Client: My target is Peroxin-5, the import receptor for peroxisomal proteins, or possibly just one domain of it. Its sequence is: MSPEDADVHIVLGVLYNLSREYDKAIASFKTALQLKPQDYSLWNKLGATQANSIQSADAVLAYQQALDLKPNYVRAWANMGISYANQVILVWHNDRSIMLLTV

The starting design is an 83-residue minibinder: MIKALRKFLKFQEEMFEEFRKEYEDESEEILEELEELLEELRKILDSSTEDDLPEEEVRELVSKIVYQMQRLVAIVASEEPAD

A model of the two together, with the target as the first chain:
């Protein structure tokens, strides 16, 4: 299994996310994770894309995988906290326009 | 709402202790501020019911906590160091 094959899917995931084609971005990142399942930054990228598509519960699961692989991953910690905060905001206002952005 | 906020708080408190041990010297000011904000949130949750929860004060605290978390990411180190 070549790491370069995963890199193609990573690039596609990033481009799809920038284009707001979140389902395609998620699929691309999941394919890359099949090739590199221990890459904690890919788990964080998957979580961020899921957060962008307002899948906050799924985002938390992806961030948890990143933290399981690297417990001191400050970016994943902050993003997971943001996802928890956004779940609270949705319950309170049921309004996605005030959602907090991931880092 | 209170249950969701308690989950948020518990997560932050657990991760705060994990990261303080490793990054205290680099992030002392941020960690001190974050600790104070988490303590304020805990006091509000402990003293409130769902009917009298001070919504705007809590939202402001959550936003401040997130801001400090973002500052911590910017200072401590980036997982993505490449250009």
């Amino acid at each position: 299994m070549s790491p370069e094959d995963a890199d193609v899917h990573i690039v596609l995931g990033v481009l799809y996310n920038l284009s707001r084609e979140y389902d395609k971005a998620i699929a691309s990142f999941k394919t890359a994770l099949q090739l590199k399942p221990q890459d904690y930054s890919l788990w964080n990228k998957l979580g961020a894309t899921q957060a962008n598509s307002i899948q906050s519960a799924d985002a938390v699961l992806a961030y948890q995988q990143a933290l399981d692989l690297k417990p001191n991953y400050v970016r994943a910690w902050a993003n997971m906290g943001i996802s928890y905060a956004n779940q609270v905001i949705l319950v309170w206002h049921n309004d996605r326009s005030i959602m907090l952005l991931t880092v | 709402m209170i249950k969701a906020l308690r989950k948020f708080l518990k997560f932050q408190e657990e991760m705060f202790e994990e990261f303080r041990k490793e990054y205290e010297d680099e992030s002392e000011e941020i960690l001190e501020e974050l600790e104070e904000l988490l303590e304020e949130l805990r006091k509000i949750l402990d003293s409130s019911t769902e009917d009298d929860l001070p919504e705007e004060e809590v939202r402001e605290l959550v936003s401040k906590i997130v801001y400090q978390m973002q500052r911590l990411v910017a200072i401590v180190a980036s997982e993505e160091p490449a250009d």

Where does it sit?

Consultant: Its two helices lie against a largely helical, nonpolar stretch of the target, running roughly from Asn72 through Trp77 and Tyr84 to Trp92. All the structures and outcomes we discuss are computed, and none rests on a binding measurement.

Client: After K7A with A77L, does the binder hold the target more or less avidly?

Consultant: Less avidly, the prediction suggests. Neither Lys7 in the binder's first helix nor Ala77 in its second has a steady target contact beforehand, and the mutant cannot be placed with confidence. The bulkier leucine might crowd the interface, but the two effects cannot be separated.

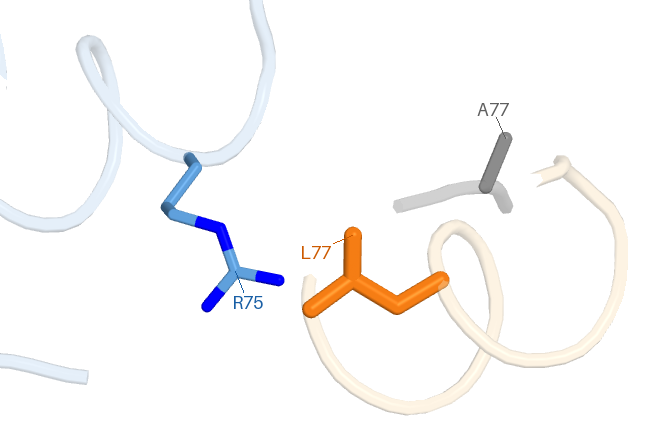
A77L near the target's Arg75, with the old side chain gray, the new one orange and target residues blue. Only one of the repeated predictions is pictured each time, with dashes for its possible hydrogen bonds; only those that persist from model to model count as bonds in the text.

Client: Is the mutant with Q70D and E79L a stronger or weaker binder than the starting design?

Consultant: Weaker, as modelled. In the binder's second helix, Gln70 rests on the target's Val103 and Glu79 forms a salt bridge with the target's Lys70. Leucine cannot keep that bridge, and aspartate brings charge to a nonpolar neighbor. Either could matter, but the mutant's position is too uncertain to tell.

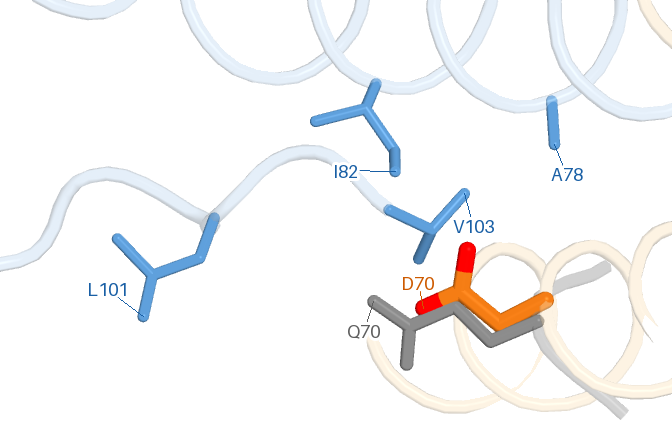
Q70D, laid onto the earlier design's pose, with the target's Ala78, Ile82, Leu101 and Val103.

Client: True or false: E18M with R59M would outperform the starting design.

Consultant: True, by a wide predicted margin. The binder's Glu18 has no steady contact, whereas Met18 lies against the target's Asn72 and Trp77. On the second helix, Arg59 gives up a hydrogen bond to the target's His93, and Met59 settles against Val88, Ile89 and Trp92. The binder's Ala4, Lys7 and Glu14 also gain contacts, while a few others lapse.

Flexible, nonpolar side chains plausibly suit these greasy patches better than charged ones, though the credit is shared. Both replacements carry forward into the best design so far.

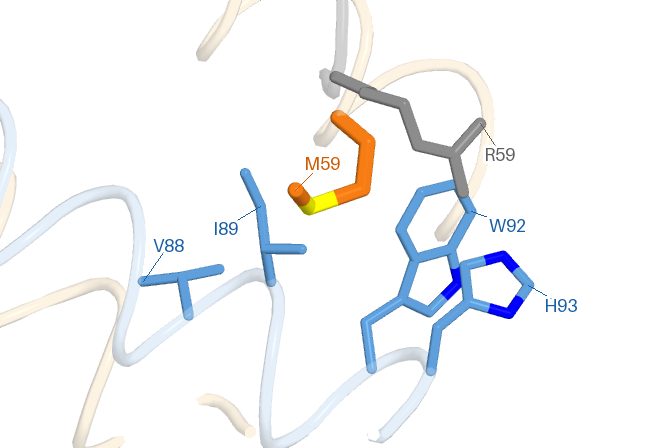
R59M with the target's Val88, Ile89, Trp92 and His93.

Client: Would E22R likely compromise the binder's hold?

Consultant: Unlikely; the predicted hold stays about the same. Glutamate and arginine at this first-helix position both lean on the target's Asn72, so the sign of the charge seems unimportant. Glu22 stays.

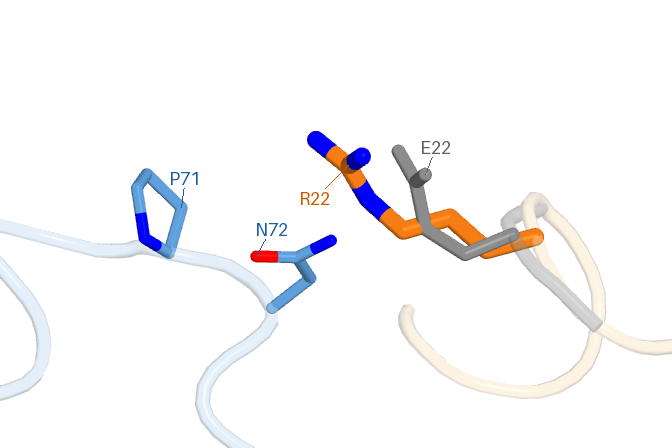
E22R beside the target's Pro71 and Asn72.

Client: Say whether F8D with V66L raises binding.

Consultant: It doesn't; it lowers predicted binding. The binder's Phe8 covers the target's Tyr84 and Ala85, while Asp8 touches Tyr84 and Val88. Leu66 keeps the valine's contact with the target's Leu100 and adds Ala85, but the binder's Ala4 and Lys7 lose their contacts. Putting a charge where an aromatic ring meets nonpolar surface is a plausible cost, although leucine may contribute.

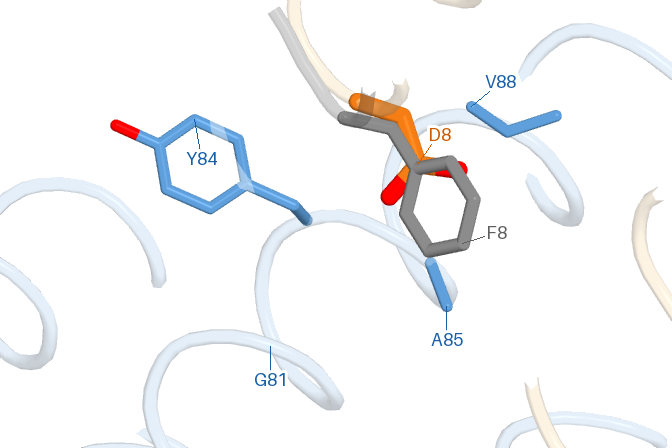
F8D with the target's Gly81, Tyr84, Ala85 and Val88.

Client: After M18L, is binding more or less avid?

Consultant: Much less avid, going by the model. Leucine still meets the target's Asn72 and Trp77, as methionine does. Elsewhere, the binder's Ala4 and Lys7 come away from Val88 and Tyr84, and its Glu80 loses a hydrogen bond to the backbone of Val74. A branched side chain may seat the whole helix differently.

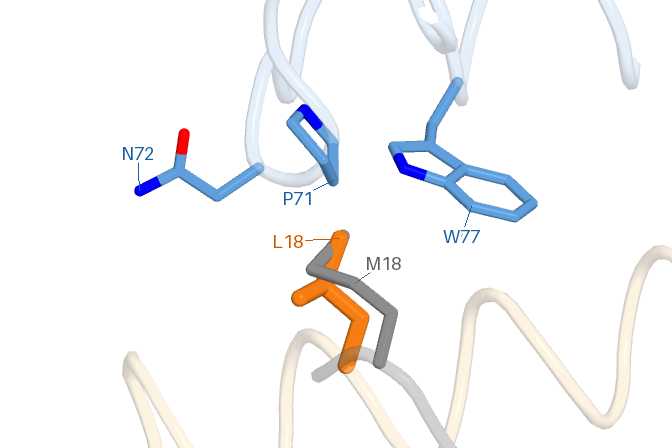
M18L with the target's Pro71, Asn72 and Trp77.

Client: Is the M18Q mutant stronger or weaker than the best design so far?

Consultant: Weaker, in the prediction. Glutamine only grazes the target's Pro71, Asn72 and Trp77. The binder gains contacts with Trp92 and Ile82, but its Ala4 and Met59 leave Val88. Glutamine is unbranched like methionine, so its polar tip may be what suits the tryptophan less well.

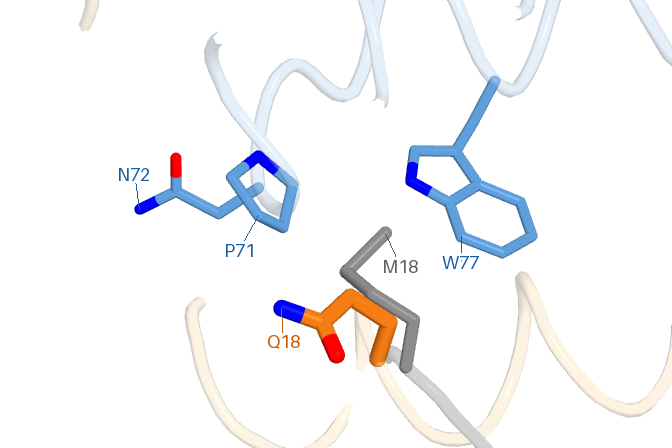
M18Q with the target's Pro71, Asn72 and Trp77.

Client: True or false: M18I would outperform the best design so far.

Consultant: False, it is expected to underperform badly. Isoleucine retains the target's Asn72 and Trp77, and the binder's Leu53 picks up Trp92, but Ala4 and Met59 lose Val88 and Glu80 loses Val74. Together, these mutants suggest that position 18 needs a side chain both nonpolar and unbranched. Met18 stays.

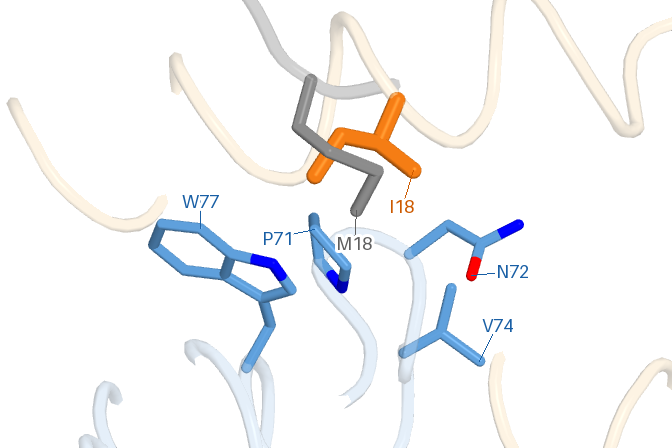
M18I with the target's Pro71, Asn72, Val74 and Trp77.

Client: Would M15E likely loosen the binder's hold?

Consultant: Unlikely; the computed hold is about unchanged. The binder's Met15 lies on the target's Trp77, and so does glutamate. Perhaps the carbon stem supplies the contact while the charge stays exposed to water. With nothing gained, Met15 remains.

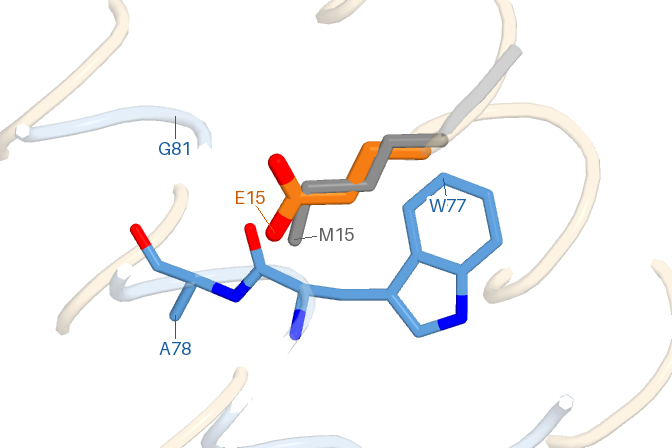
M15E with the target's Trp77, Ala78 and Gly81.

Client: Say whether F11Y raises binding.

Consultant: It doesn't; predicted binding falls. Phe11, in the binder's first helix, nestles among the target's Trp77, Met80, Gly81 and Tyr84. Tyrosine keeps all of these and adds a hydrogen bond to the backbone of Trp77, so the contacts alone don't explain the loss. The longer side chain may be a tight fit.

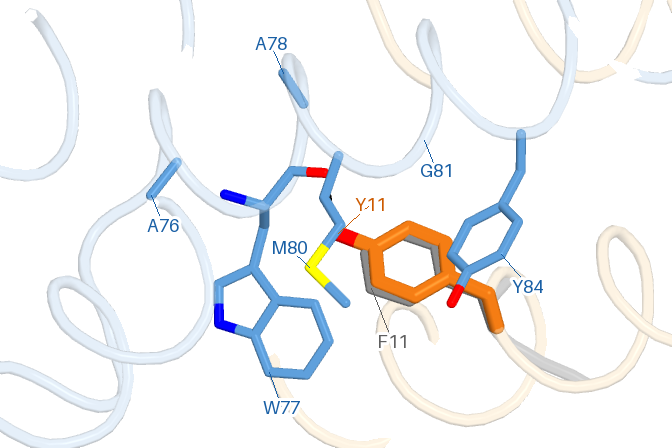
F11Y with the target's Ala76, Trp77, Ala78, Met80, Gly81 and Tyr84.

Client: After E56L with D83Y, does the binder attach more or less avidly?

Consultant: Apparently neither; modelled binding looks unchanged. Leu56 reaches the target's Trp92, where the binder's Glu56 has no steady contact. At the binder's tail, Asp83 hydrogen bonds to the target's Asn44, while Tyr83 finds no lasting partner. The gain and loss may cancel, or both may be minor. Neither replacement is kept.

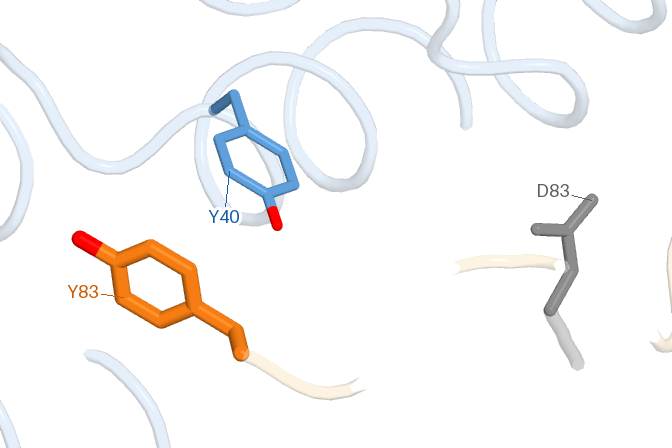
D83Y near the target's Tyr40, with the old binder laid onto the new pose.

Client: Is the F11H mutant stronger or weaker than the best design so far?

Consultant: Stronger, as predicted. Histidine keeps phenylalanine's contacts with the target's Trp77, Met80, Gly81 and Tyr84, and hydrogen bonds to the backbone at Trp77 and Gly81. The binder's Met69 gains Ala78 and Ile82, while its Val73 loses Ala78.

Tyrosine also offers a hydrogen bond, so polarity alone is not the explanation. A compact ring probably reaches the backbone without crowding it. His11 joins Met18 and Met59 in the best design so far.

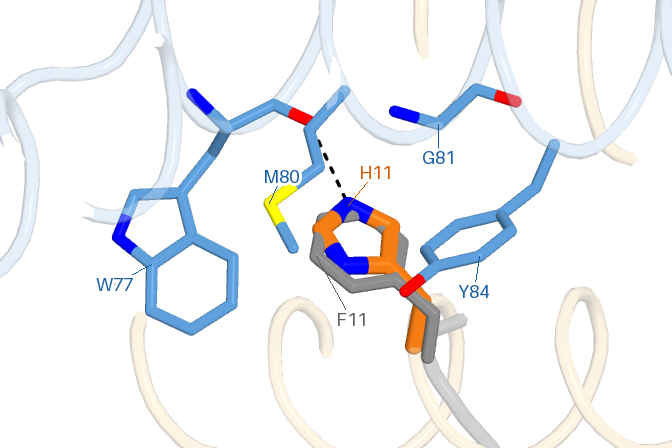
F11H with the target's Trp77, Met80, Gly81 and Tyr84.

Client: True or false: K7I with F8V would outperform that design.

Consultant: False, it is predicted to fall far behind. Ile7 touches the target's Tyr84, as the binder's Lys7 does. Val8 also keeps Tyr84 but lacks phenylalanine's reach to Ala85. Despite new contacts at Ala78 and Trp92, the binder's Ala4 and Met59 slip off Val88, and its Glu80 off Val74. Lost bulk could be responsible, as could placing two residues that favor helices less side by side.

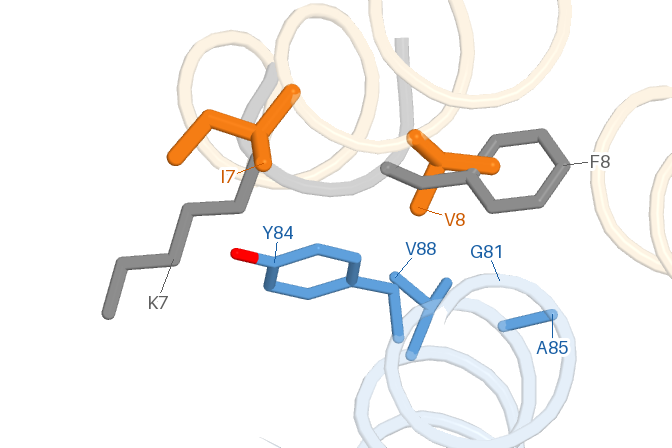
F8V and K7I with the target's Gly81, Tyr84, Ala85 and Val88.

Client: Would E22R with M59L likely compromise the hold?

Consultant: Yes, the model has it severely compromised. Arg22 meets the target's Asn72 just as Glu22 does. Leu59 keeps Trp92 but trades methionine's contact with Val88 for Met99. The binder's Glu55 gains a salt bridge to Arg96, while its Val66 and Met69 lose Leu100 and Ile82. Since E22R alone is neutral in an earlier design, suspicion falls on the shorter, branched leucine, though it is not tested alone.

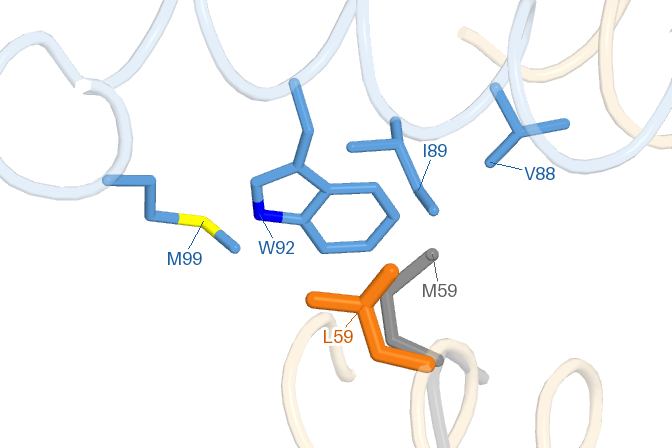
M59L with the target's Val88, Ile89, Trp92 and Met99.

Client: Say whether K64E raises binding.

Consultant: It doesn't; predicted binding is flat. Neither lysine nor glutamate at this spot on the binder's second helix has a steady target contact, which probably explains why reversing the charge matters so little. Lys64 stays.

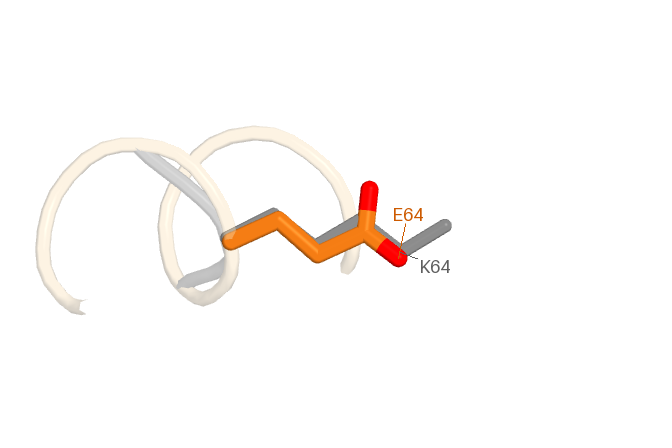
K64E, with no target residue close enough to draw.

Client: After F8V with V76W, is binding more or less avid?

Consultant: Far less avid, the computation suggests. The binder's Val8 again keeps the target's Tyr84 and loses Ala85, while Trp76 rests on Val74, as the smaller valine does. The binder's Met1 and Phe19 gain contacts, but Ala4 and Met59 lose Val88 and Met18 loses Asn72. Every mutant lacking Phe8 fares worse, which hints that the ring matters, though each carries another replacement too.

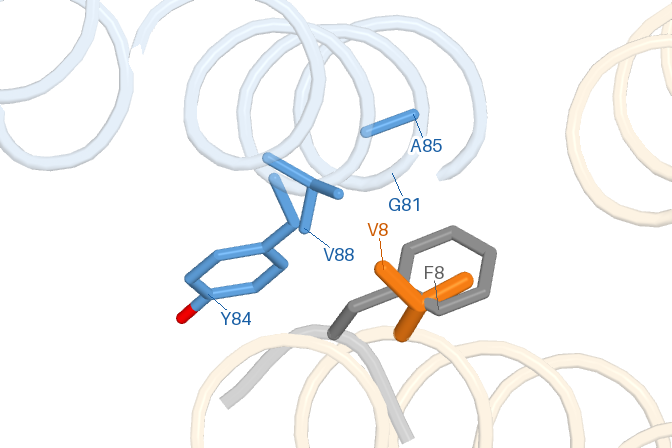
F8V with the target's Gly81, Tyr84, Ala85 and Val88.

Client: Is the E39K mutant stronger or weaker than the best design so far?

Consultant: Neither; it is predicted to be about on par. This first-helix position makes no steady target contact with either charge, and Glu39 is retained.

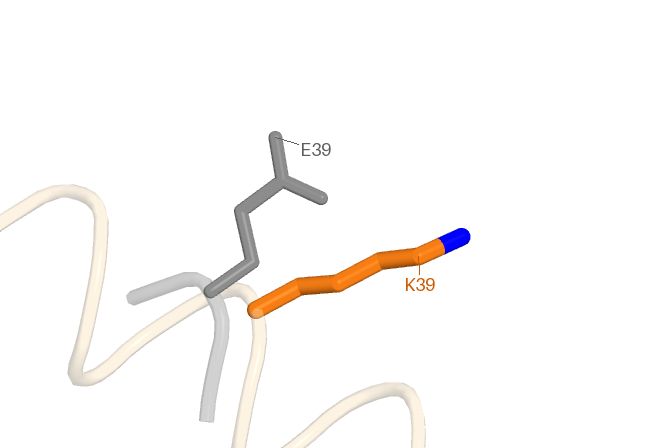
E39K, with no target residue near enough to show.

Client: True or false: Q12K would outperform the best design so far.

Consultant: False, it is expected to do much worse. The binder's Gln12 only brushes the target's Gly81, yet with lysine no reliable arrangement of the complex emerges. So light a contact doesn't explain so large a loss; possibly a positive charge is unwelcome beside this nonpolar surface.

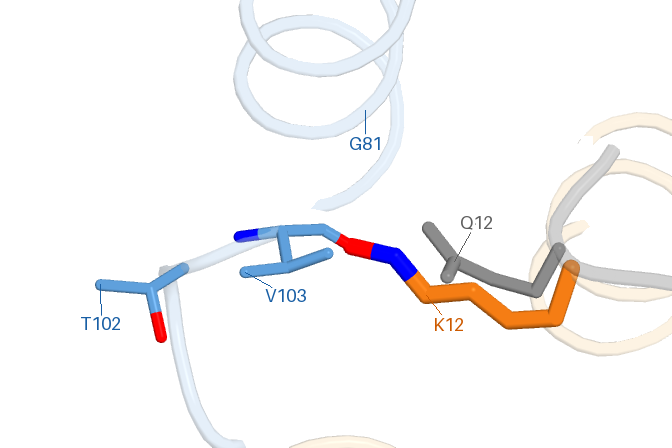
Q12K with the target's Gly81, Thr102 and Val103.

Client: Which design comes out best overall?

Consultant: The one carrying F11H, E18M and R59M, which is predicted to bind far better than the start, with a confidently modelled interface. Its sequence is: MIKALRKFLKHQEEMFEMFRKEYEDESEEILEELEELLEELRKILDSSTEDDLPEEEVMELVSKIVYQMQRLVAIVASEEPAD

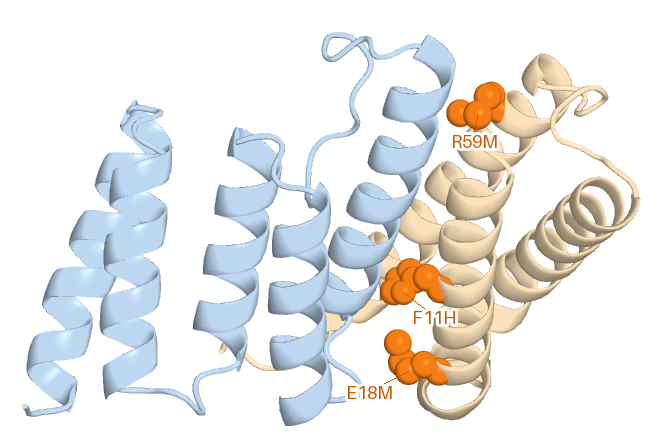
The whole final complex, with the target pale blue, the binder pale orange and the side chains that differ from the start as orange spheres.

Client: So what does this target want from a binder?

Consultant: The predictions favor close, mostly nonpolar packing from the target's Val74 and Trp77 across to Val88 and Trp92. At binder position 11 they favor histidine, a compact ring that hydrogen bonds to the target's backbone. At 18 they favor methionine against Asn72 and Trp77. With less certainty, they favor methionine at 59, spanning Val88 and Trp92, and phenylalanine at 8, over Tyr84 and Ala85.

They argue against leucine, isoleucine or glutamine at 18, tyrosine at 11 and lysine at 12, and more tentatively against leucine at 59 or small side chains at 8. Binder positions 15, 22, 39 and 64 tolerate the charge changes tried, but gain nothing from them.